The target was a PadR N-terminal domain-containing transcription regulator. Its largely helical binding site brought together the amino terminus, a central stretch of helix and loop, and a carboxy-terminal helix, offering hydrophobic patches interspersed with charged side chains.

Target sequence: MLDTVVLRVLCDGDNYGFGIMQHLMSRLGDDGAVLKGSTVYPLLHRLEDRGYVESYWRSGKRGTDRKYYRITKAGRACLTQRKKDWRQVARIVRRLVLSH

Starting minibinder, 91 residues: SLSFKEKEIRAIKAIIAQLKKILANPKAPPEVRRVAQLMLEDYQEILKAVESGKYDKGDAGFTEAEKQAKIDFLKEMLIFYKILELAINAQ

Structure prediction before any mutation:
């Protein structure tokens, strides 16, 4: 689920690791901290290793280079499939919770 | 009294154990197995990152409320995977 959130954030535009955390915090407040550095960077590395994101260097606001990530075509296809799988998992749980 | 890092490690380890239990369950359907395997791999890498200390300085910059929100999220995910296992067995 957390890596799916990373992919979904990158659908809104290319971003860097801290920027992804800031994006979630602006949308979710304190709950956005679920993607802190020890969470977001391992997920980005795994997604890049699988070809779902790619990285490039760009100058940051203070003239320092920052590593930006973008979702690839394969990453968009992966996001679509993960949404389908999570919908089915959620349906299984919902059936138990809502049964009479 | 556990520190934030100790609470986080404990919660992640519990999630990993629960995901392994789901993956060992012969009743788990393919979509559940795919989700459980992906989440297991993600949490194993997160655990390595947390235990390494590499991100401790940046992570220390979060407020107590933000840290508590992270712990609460992990506890809710553990409950979700426990309920998922019950739902698999009820199918």
């Amino acid at each position: 689920m957390l890596d799916t959130v990373v992919l979904r954030v990158l659908c809104d535009g290319d971003n860097y690791g801290f920027g992804i955390m800031q994006h979630l915090m602006s949308r979710l407040g304190d709950d956005g901290a679920v993607l802190k550095g020890s969470t977001v960077y391992p997920l980005l590395h795994r997604l890049e290793d699988r070809g779902y994101v790619e990285s490039y260097w760009r100058s940051g606001k203070r003239g320092t280079d920052r590593k930006y990530y973008r979702i690839t075509k394969a990453g968009r296809a992966c996001l679509t499939q993960r949404k389908k799988d999570w919908r089915q998992v959620a349906r299984i749980v919902r059936r138990l919770v809502l049964s009479h | 009294s556990l520190s934030f890092k100790e609470k986080e490690i404990r919660a992640i380890k519990a999630i990993i154990a629960q995901l392994k239990k789901i993956l060992a369950n012969p009743k788990a359907p393919p979509e559940v197995r795919r989700v459980a395997q992906l989440m297991l791999e993600d949490y194993q890498e997160i655990l390595k990152a947390v235990e390494s200390g590499k991100y401790d300085k940046g992570d220390a910059g979060f407020t107590e409320a933000e840290k508590q929100a992270k712990i609460d999220f992990l506890k809710e995910m553990l409950i979700f995977y426990k309920i998922l296992e019950l739902a698999i067995n009820a199918q």

Binder helix 2 ran across target Met1, Leu2 and Asp3 and past target Arg46, Arg50 and Arg82. Binder helix 4 reached from target Asp30 and Val34 to a hydrophobic face formed by target Trp86, Val89, Ile92, Val93 and Leu96.

All structures and binding changes here were computed predictions, and none was measured at the bench. Each variant was built on the best design up to that point, called the parent, and compared with it. Residues belong to the binder unless identified as the target's.

## Variant 1: positions 8 and 42

The Glu8Lys+Asp42Asn variant was predicted to bind far less strongly. In the parent, Glu8 formed a salt bridge with target Lys36, and Asp42 another with target Arg46. Reversing one charge and removing the other plausibly cost both pairings, but the variant had no reliable placement in which to check this.

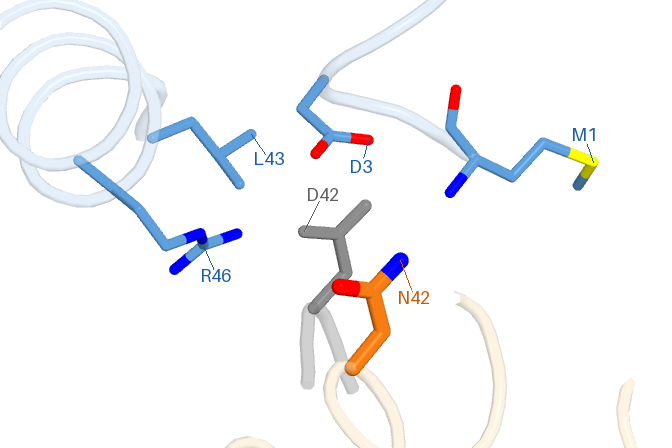
Asp42Asn beside target Asp3, Leu43 and Arg46, with the old side chain gray, the new one orange and target residues blue. These views use one predicted model apiece and draw its polar contacts as dashes; the discussion ignores those that don't recur across predictions.

## Variant 2: positions 8 and 62

For Glu8Lys+Phe62Tyr, the bottom line was much poorer predicted binding. Phe62 had rested against target Met25, Ala33 and Lys36, and again no dependable complex emerged. The repeated charge reversal at position 8 was a suspect, although the added tyrosine hydroxyl could also have contributed.

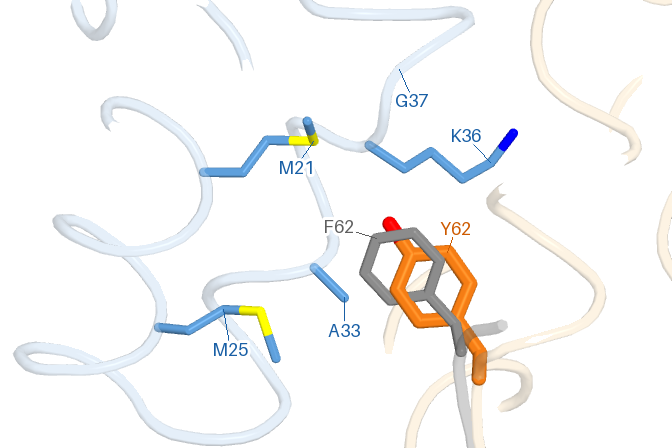
Phe62Tyr, laid onto the parent's pose, near target Met25, Ala33 and Lys36.

## Variant 3: position 39

With Met39Asp, recognition of the target was predicted to improve. Methionine had lain against target Met1 and Trp86, whereas aspartate hydrogen-bonded to the backbone of target Met1. A carboxylate suits the backbone donors at a chain's amino terminus, which probably outweighed its closeness to the like-charged target Asp3. This variant became the parent.

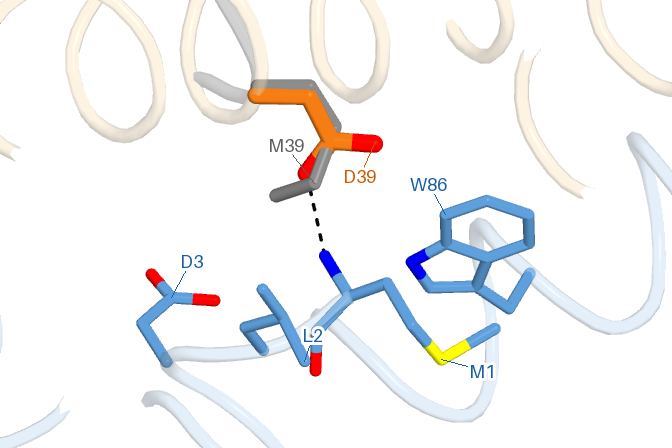
Met39Asp with target Met1, Leu2, Asp3 and Trp86.

## Variant 4: positions 35, 77, 81 and 87

Against the parent, Val35Leu+Met77Ile+Tyr81Thr+Ala87Arg lost heavily on predicted binding. Leu35 kept valine's contacts with target Asp85, Trp86 and Val89, while positions 77 and 81 gave up glancing contacts with target Trp86. Arg87 still met target Ile92 but lost target Leu96. Crowding at 35 or charge against a hydrophobic patch at 87 could have been responsible.

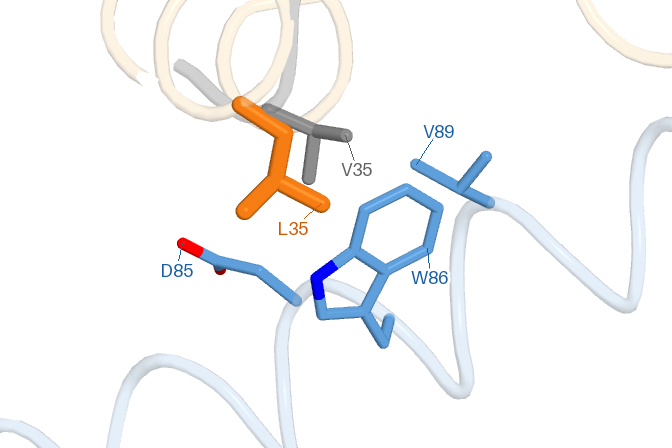
Val35Leu with target Asp85, Trp86 and Val89.

## Variant 5: positions 8, 32, 62 and 80

The Glu8Gly+Val32Leu+Phe62Tyr+Phe80Ile variant was expected to bind much more weakly. It could not be placed with confidence, so only the old contacts offered clues. Glycine removed the carboxylate paired with target Lys36 and may have loosened helix 1, while isoleucine replaced a ring covering target Trp86, Val89 and Val93. Val32 had been peripheral, and Phe62Tyr again could not be judged separately.

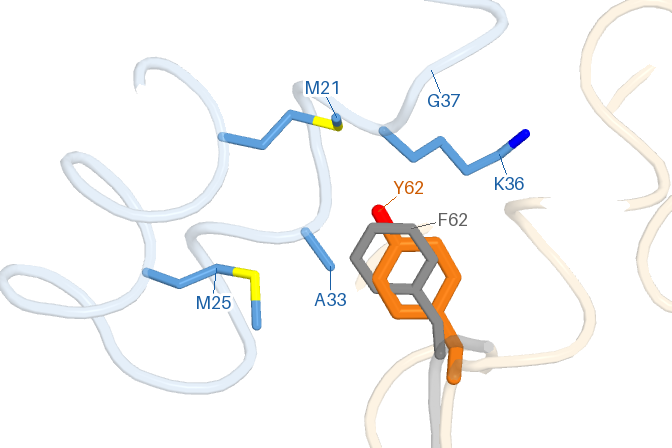
Phe62Tyr, superimposed on the parent's pose, with target Ala33, Lys36 and Gly37.

## Variant 6: position 66

The computed verdict on Glu66Gln was essentially unaffected binding. Glutamine turned a like-charge approach to target Asp30 into a hydrogen bond and kept the packing against target Asp30 and Ala33. The tidier chemistry brought no evident benefit, suggesting that the repulsion had cost little. Glu66 stayed.

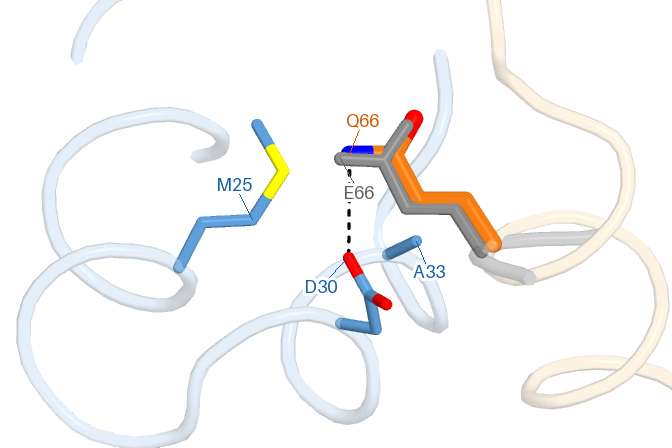
Glu66Gln near target Met25, Asp30 and Ala33.

## Variant 7: positions 59, 62, 73 and 80

With Asp59Pro+Phe62Met+Phe73Trp+Phe80Met, modelled recognition continued about unaltered. Pro59 gave up polar links to target Lys36, Gly37 and Ser38. The three phenylalanine replacements each kept only part of their packing: Met62 on target Lys36, Trp73 on target Val34 and Met80 on target Trp86. Tyr55 gained target Pro42, but the contacts did not really explain such tolerance. The parent was retained.

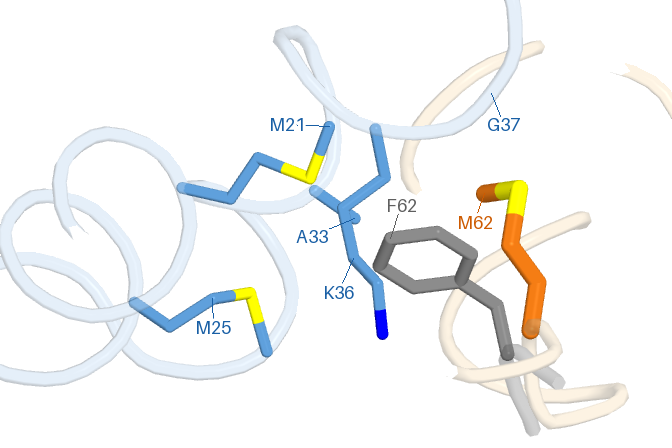
Phe62Met beside target Met25, Ala33 and Lys36.

## Variant 8: position 46

Ile46Trp lost to the parent by a wide margin in predicted binding. Isoleucine had fitted against target Thr39 and Leu43, and tryptophan exchanged the latter for target Leu2. Meanwhile Tyr43 lost its contact with target Leu2, and Lys70 its packing against target Val34. The indole was probably too large for this space and displaced its neighbours.

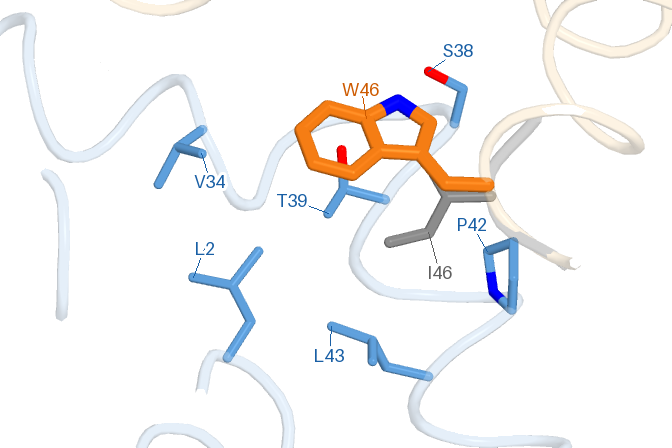
Ile46Trp among target Leu2, Val34, Thr39 and Leu43.

## Variant 9: positions 41, 43, 59 and 70

The Glu41Gln+Tyr43Val+Asp59Ala+Lys70Leu variant was computed to bind far less strongly, with no trustworthy bound arrangement. Glu41 had paired with target Arg46 and Arg50, Tyr43 had covered target Leu2, and Lys70 had hydrogen-bonded to target Thr39 and the target Val34 backbone. Since variant 7 had tolerated losing Asp59, these three seemed the likelier causes.

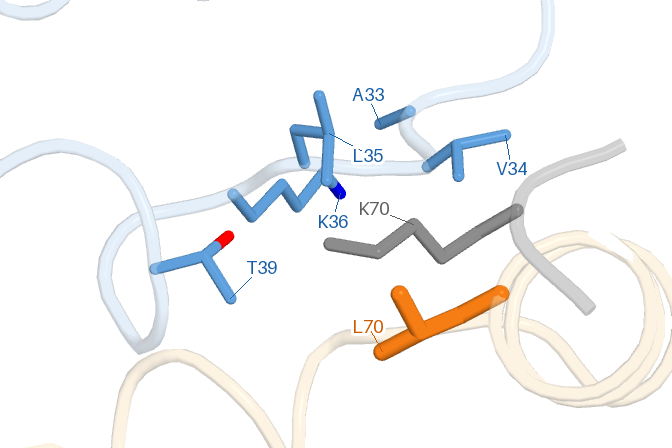
Lys70Leu with target Val34, Lys36 and Thr39.

## Variant 10: position 87

For Ala87Ser, the upshot was little change in predicted binding. Serine sat against target Ile92 and Leu96 just as alanine had, so a small polar side chain appeared acceptable here. Ala87 was kept.

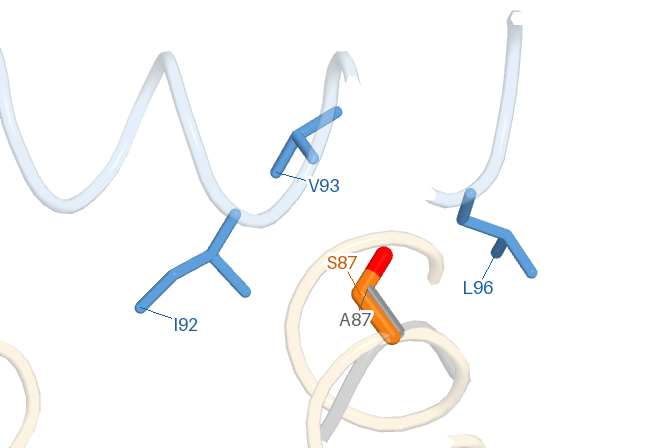
Ala87Ser facing target Ile92, Val93 and Leu96.

## Variant 11: positions 38 and 86

With Leu38Asn+Leu86Met, recognition was expected to improve. Leucine at 38 had simply leaned on target Arg82, whereas asparagine hydrogen-bonded to target Asp3, Arg50 and Arg82. An amide both donates and accepts hydrogen bonds, which suits a patch of mixed charge. Nearby, Asp39 settled against target Met1 and lost its close approach to target Asp3, whose backbone now bonded to Asp42.

Position 86 only grazed target Leu96 before and after, so Asn38 was the more plausible contributor, though it was not tested alone. Both substitutions passed into the new parent.

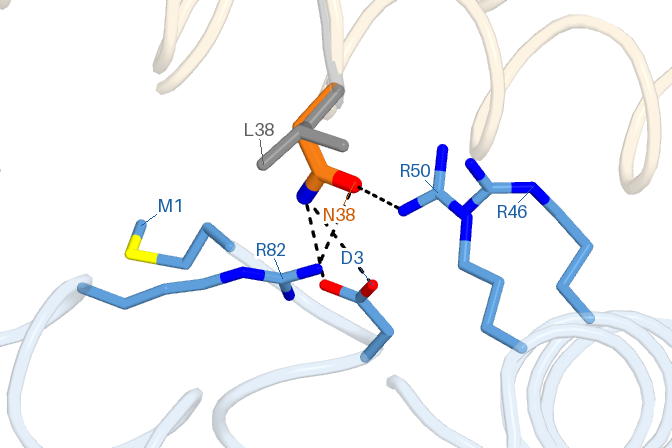
Leu38Asn among target Asp3, Arg46, Arg50 and Arg82.

## Variant 12: positions 32, 34, 83 and 86

Against the new parent, Val32Phe+Arg34Met+Ile83Val+Met86Trp lost badly on modelled binding. Phe32 packed more fully against target Val89 and Ile92, and the binder's new Trp86 reached target Val97. However, Met34 could not replace arginine's salt bridge to target Asp85, Val83 made no lasting contact, and Val35 lost target Val89. The added aromatic surface apparently failed to repay these losses.

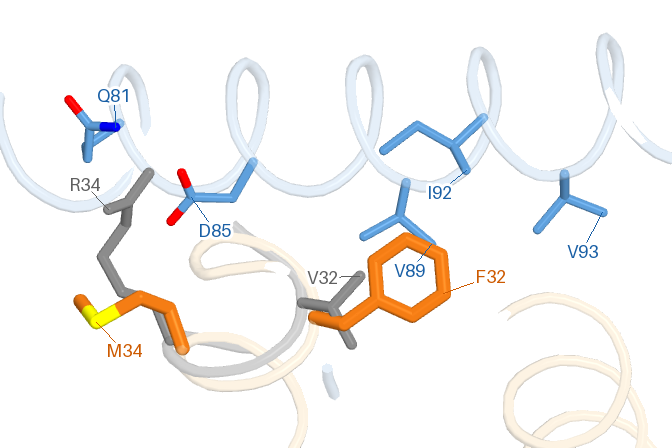
Val32Phe+Arg34Met with target Asp85, Val89 and Ile92.

## Variant 13: positions 69, 73, 83 and 91

The Ala69Ile+Phe73His+Ile83Trp+Gln91Glu variant was predicted to bind less strongly. At the edges, Ile69 added target Asp31, Trp83 lay against target Val93, and Glu91 paired with target Arg95. In the centre, His73 and Tyr43 both lost target Leu2, Asp39 lost its packing against target Met1, and Asp42 lost its bond to the target Asp3 backbone. The looser hold on the amino terminus probably outweighed the peripheral gains.

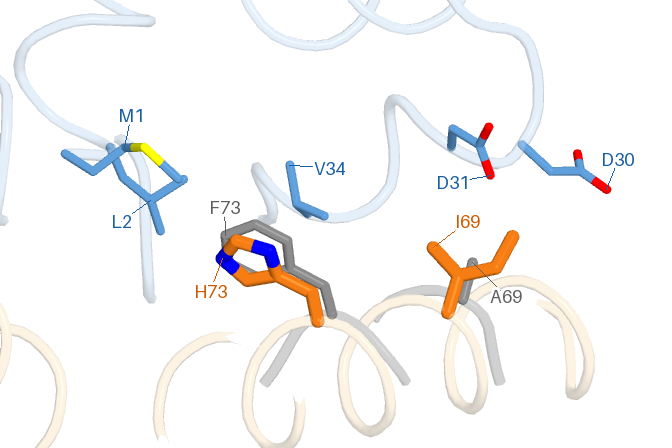
Ala69Ile+Phe73His near target Leu2, Asp30, Asp31 and Val34.

## Variant 14: positions 38 and 42

The bottom line on Asn38Asp+Asp42Arg was far poorer computed binding. The new pairings looked attractive: Asp38 formed salt bridges with target Arg46, Arg50 and Arg82, and Arg42 with target Asp3. Yet Arg42 also approached the like-charged target Arg82, while Asp39, Tyr43 and Ile46 lost packing against target Met1, Leu2 and Leu43, respectively. The rearranged charges may have come at the expense of a close fit along helix 2.

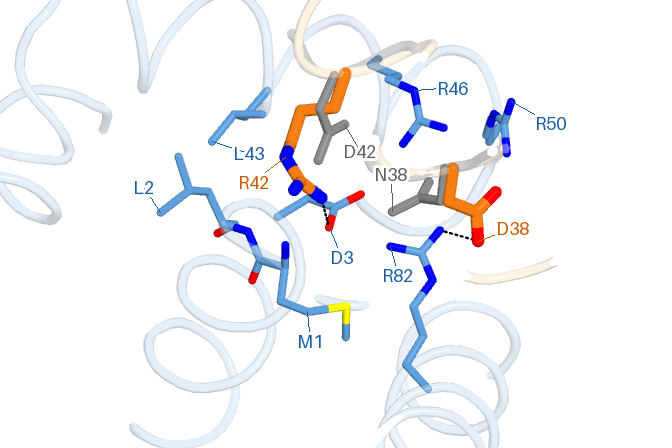
Asn38Asp+Asp42Arg with target Asp3, Leu43, Arg46, Arg50 and Arg82.

## Variant 15: positions 66 and 86

With Glu66Asp+Met86Arg, recognition was predicted to deteriorate. In this parent Glu66 reached target Met25 and formed a salt bridge with target Lys36. The shorter aspartate did neither, yet remained close to target Asp30. Arg86, like methionine, only brushed target Leu96, so lost reach at 66 was the likelier explanation.

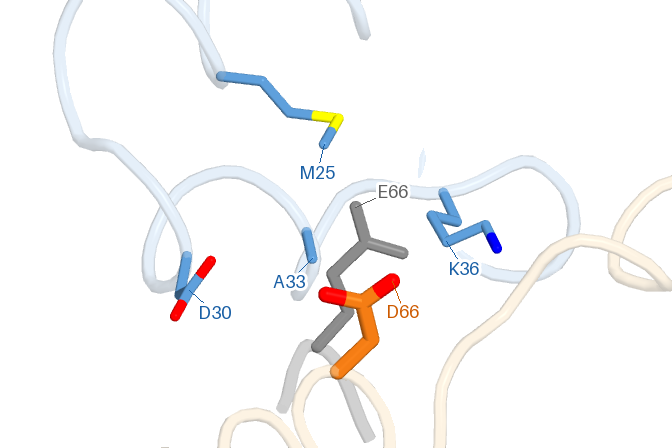
Glu66Asp beside target Met25, Asp30, Ala33 and Lys36.

## Variant 16: positions 31, 45, 62 and 86

Against the parent, Glu31Ala+Glu45Val+Phe62Met+Met86Leu won on predicted binding. Ala31 kept the contacts with target Asp85 and Gln88 while removing a negative charge near that aspartate. Val45 stayed against target Arg46 and added target Pro42, a good nonpolar partner. Met62 held target Lys36 but lost target Gly37, and the restored Leu86 remained marginal.

Elsewhere, Arg34 packed against target Asp85 and Asn38 gained a hydrogen bond to target Arg46. No single substitution could be credited, and all four were carried forward.

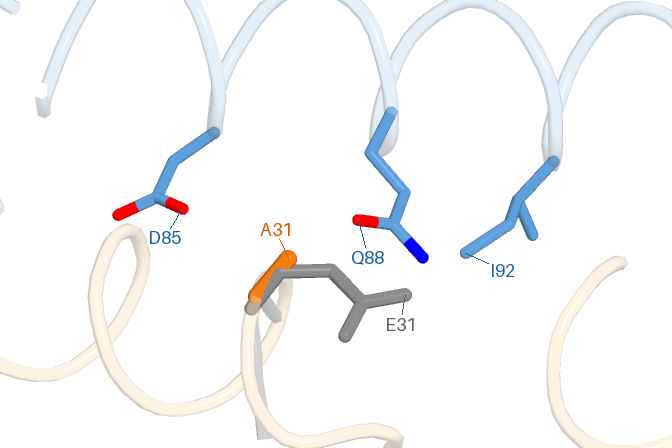
Glu31Ala with target Asp85, Gln88 and Ile92.

## Variant 17: positions 55 and 86

The Tyr55Phe+Leu86Val variant was expected to bind about as strongly as its parent. Phenylalanine preserved the contacts with target Ser38, Tyr41 and Pro42, suggesting that the ring mattered more than the hydroxyl. Val86 met target Leu96 more fully without evident benefit, and neither substitution was kept.

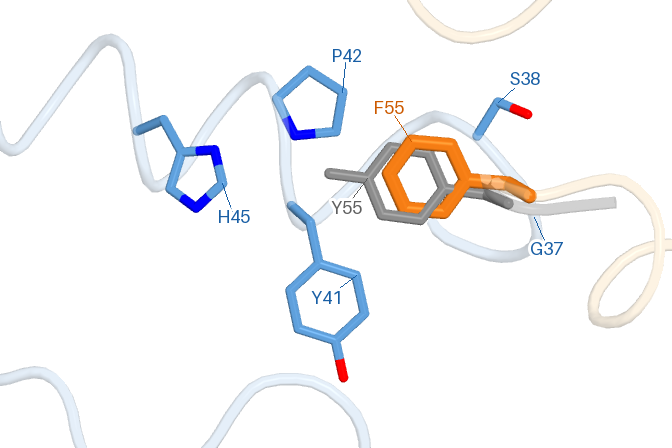
Tyr55Phe against target Ser38, Tyr41 and Pro42.

## Variant 18: position 8

For Glu8Met, the verdict was practically unchanged predicted binding. In this parent Glu8 no longer paired with target Lys36 and merely skimmed target Thr39, and methionine made a similarly faint contact with target Ser38. An acid was apparently dispensable here, although that did not clear the earlier lysine or glycine. The parent stood.

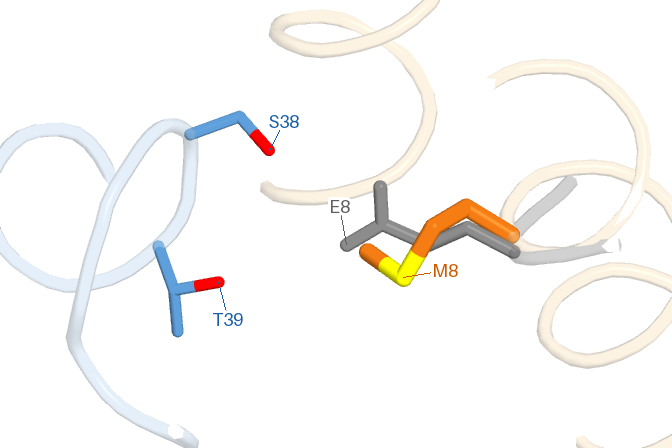
Glu8Met near target Ser38 and Thr39.

## Variant 19: position 83

With Ile83Leu, modelled recognition continued much as before. Both isomers lay just within reach of target Val93 and Leu96, so moving the branch point probably altered little at the interface. Ile83 was retained.

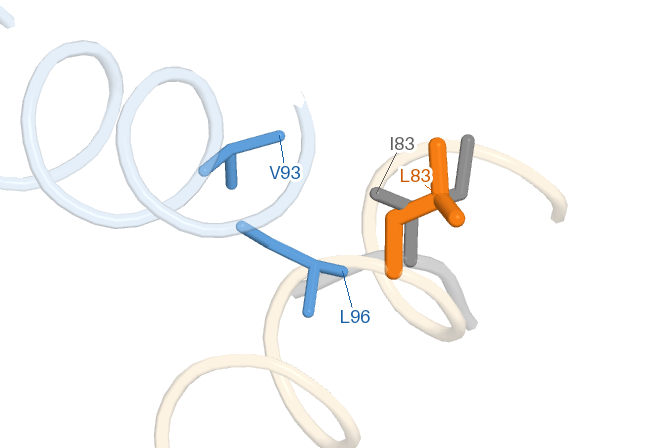
Ile83Leu near target Val93 and Leu96.

## The resulting design

Variant 16 was the best overall: SLSFKEKEIRAIKAIIAQLKKILANPKAPPAVRRVAQNDLEDYQVILKAVESGKYDKGDAGMTEAEKQAKIDFLKEMLIFYKILELAINAQ

It differed from the start by Glu31Ala+Leu38Asn+Met39Asp+Glu45Val+Phe62Met. Its predicted binding was far better than the starting design's, and its interface was modelled with confidence.

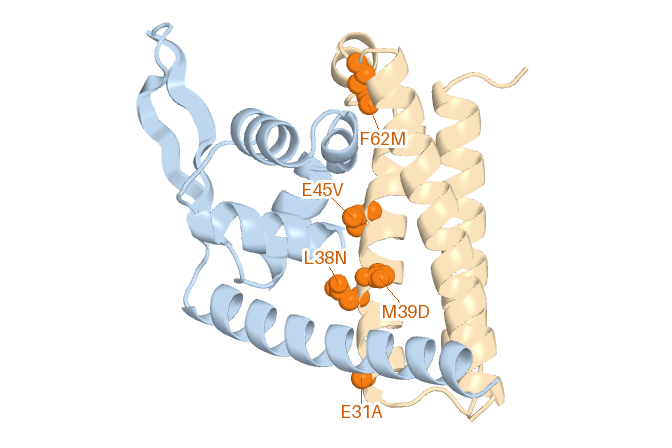
The whole final complex, with the target pale blue, the binder pale orange and side chains that differ from the start as orange spheres.

## What the predictions favored

The predictions favored compact polar side chains in the middle of helix 2: an amide at 38 between target Asp3 and the target arginines, and an aspartate at 39 on the target Met1 backbone. Acids at 41 and 42 paired with target Arg46, and Arg34 with target Asp85. Modest hydrophobic residues at 35, 45 and 46 flanked this centre, while aromatic rings at 43 and 73 covered target Leu2 and another at 55 lay on target Tyr41 and Pro42.

Along helix 4, the preferred design had a long polar side chain at 66, Lys70 bonded to target Thr39, and nonpolar residues at 80 and 84 with a small one at 87 against the target's hydrophobic face. Many of these preferences rested on contacts or grouped substitutions and were therefore tentative. Positions 8, 83 and 86 accepted some uncharged replacements without gain.

The clearest thing to avoid was a bulky ring at 46. The predictions also disfavored combinations that reversed the charge at 8 or 42, stripped polar anchors from 34, 41 or 70, shortened 66, or gained peripheral contacts while loosening the fit around the target's amino terminus.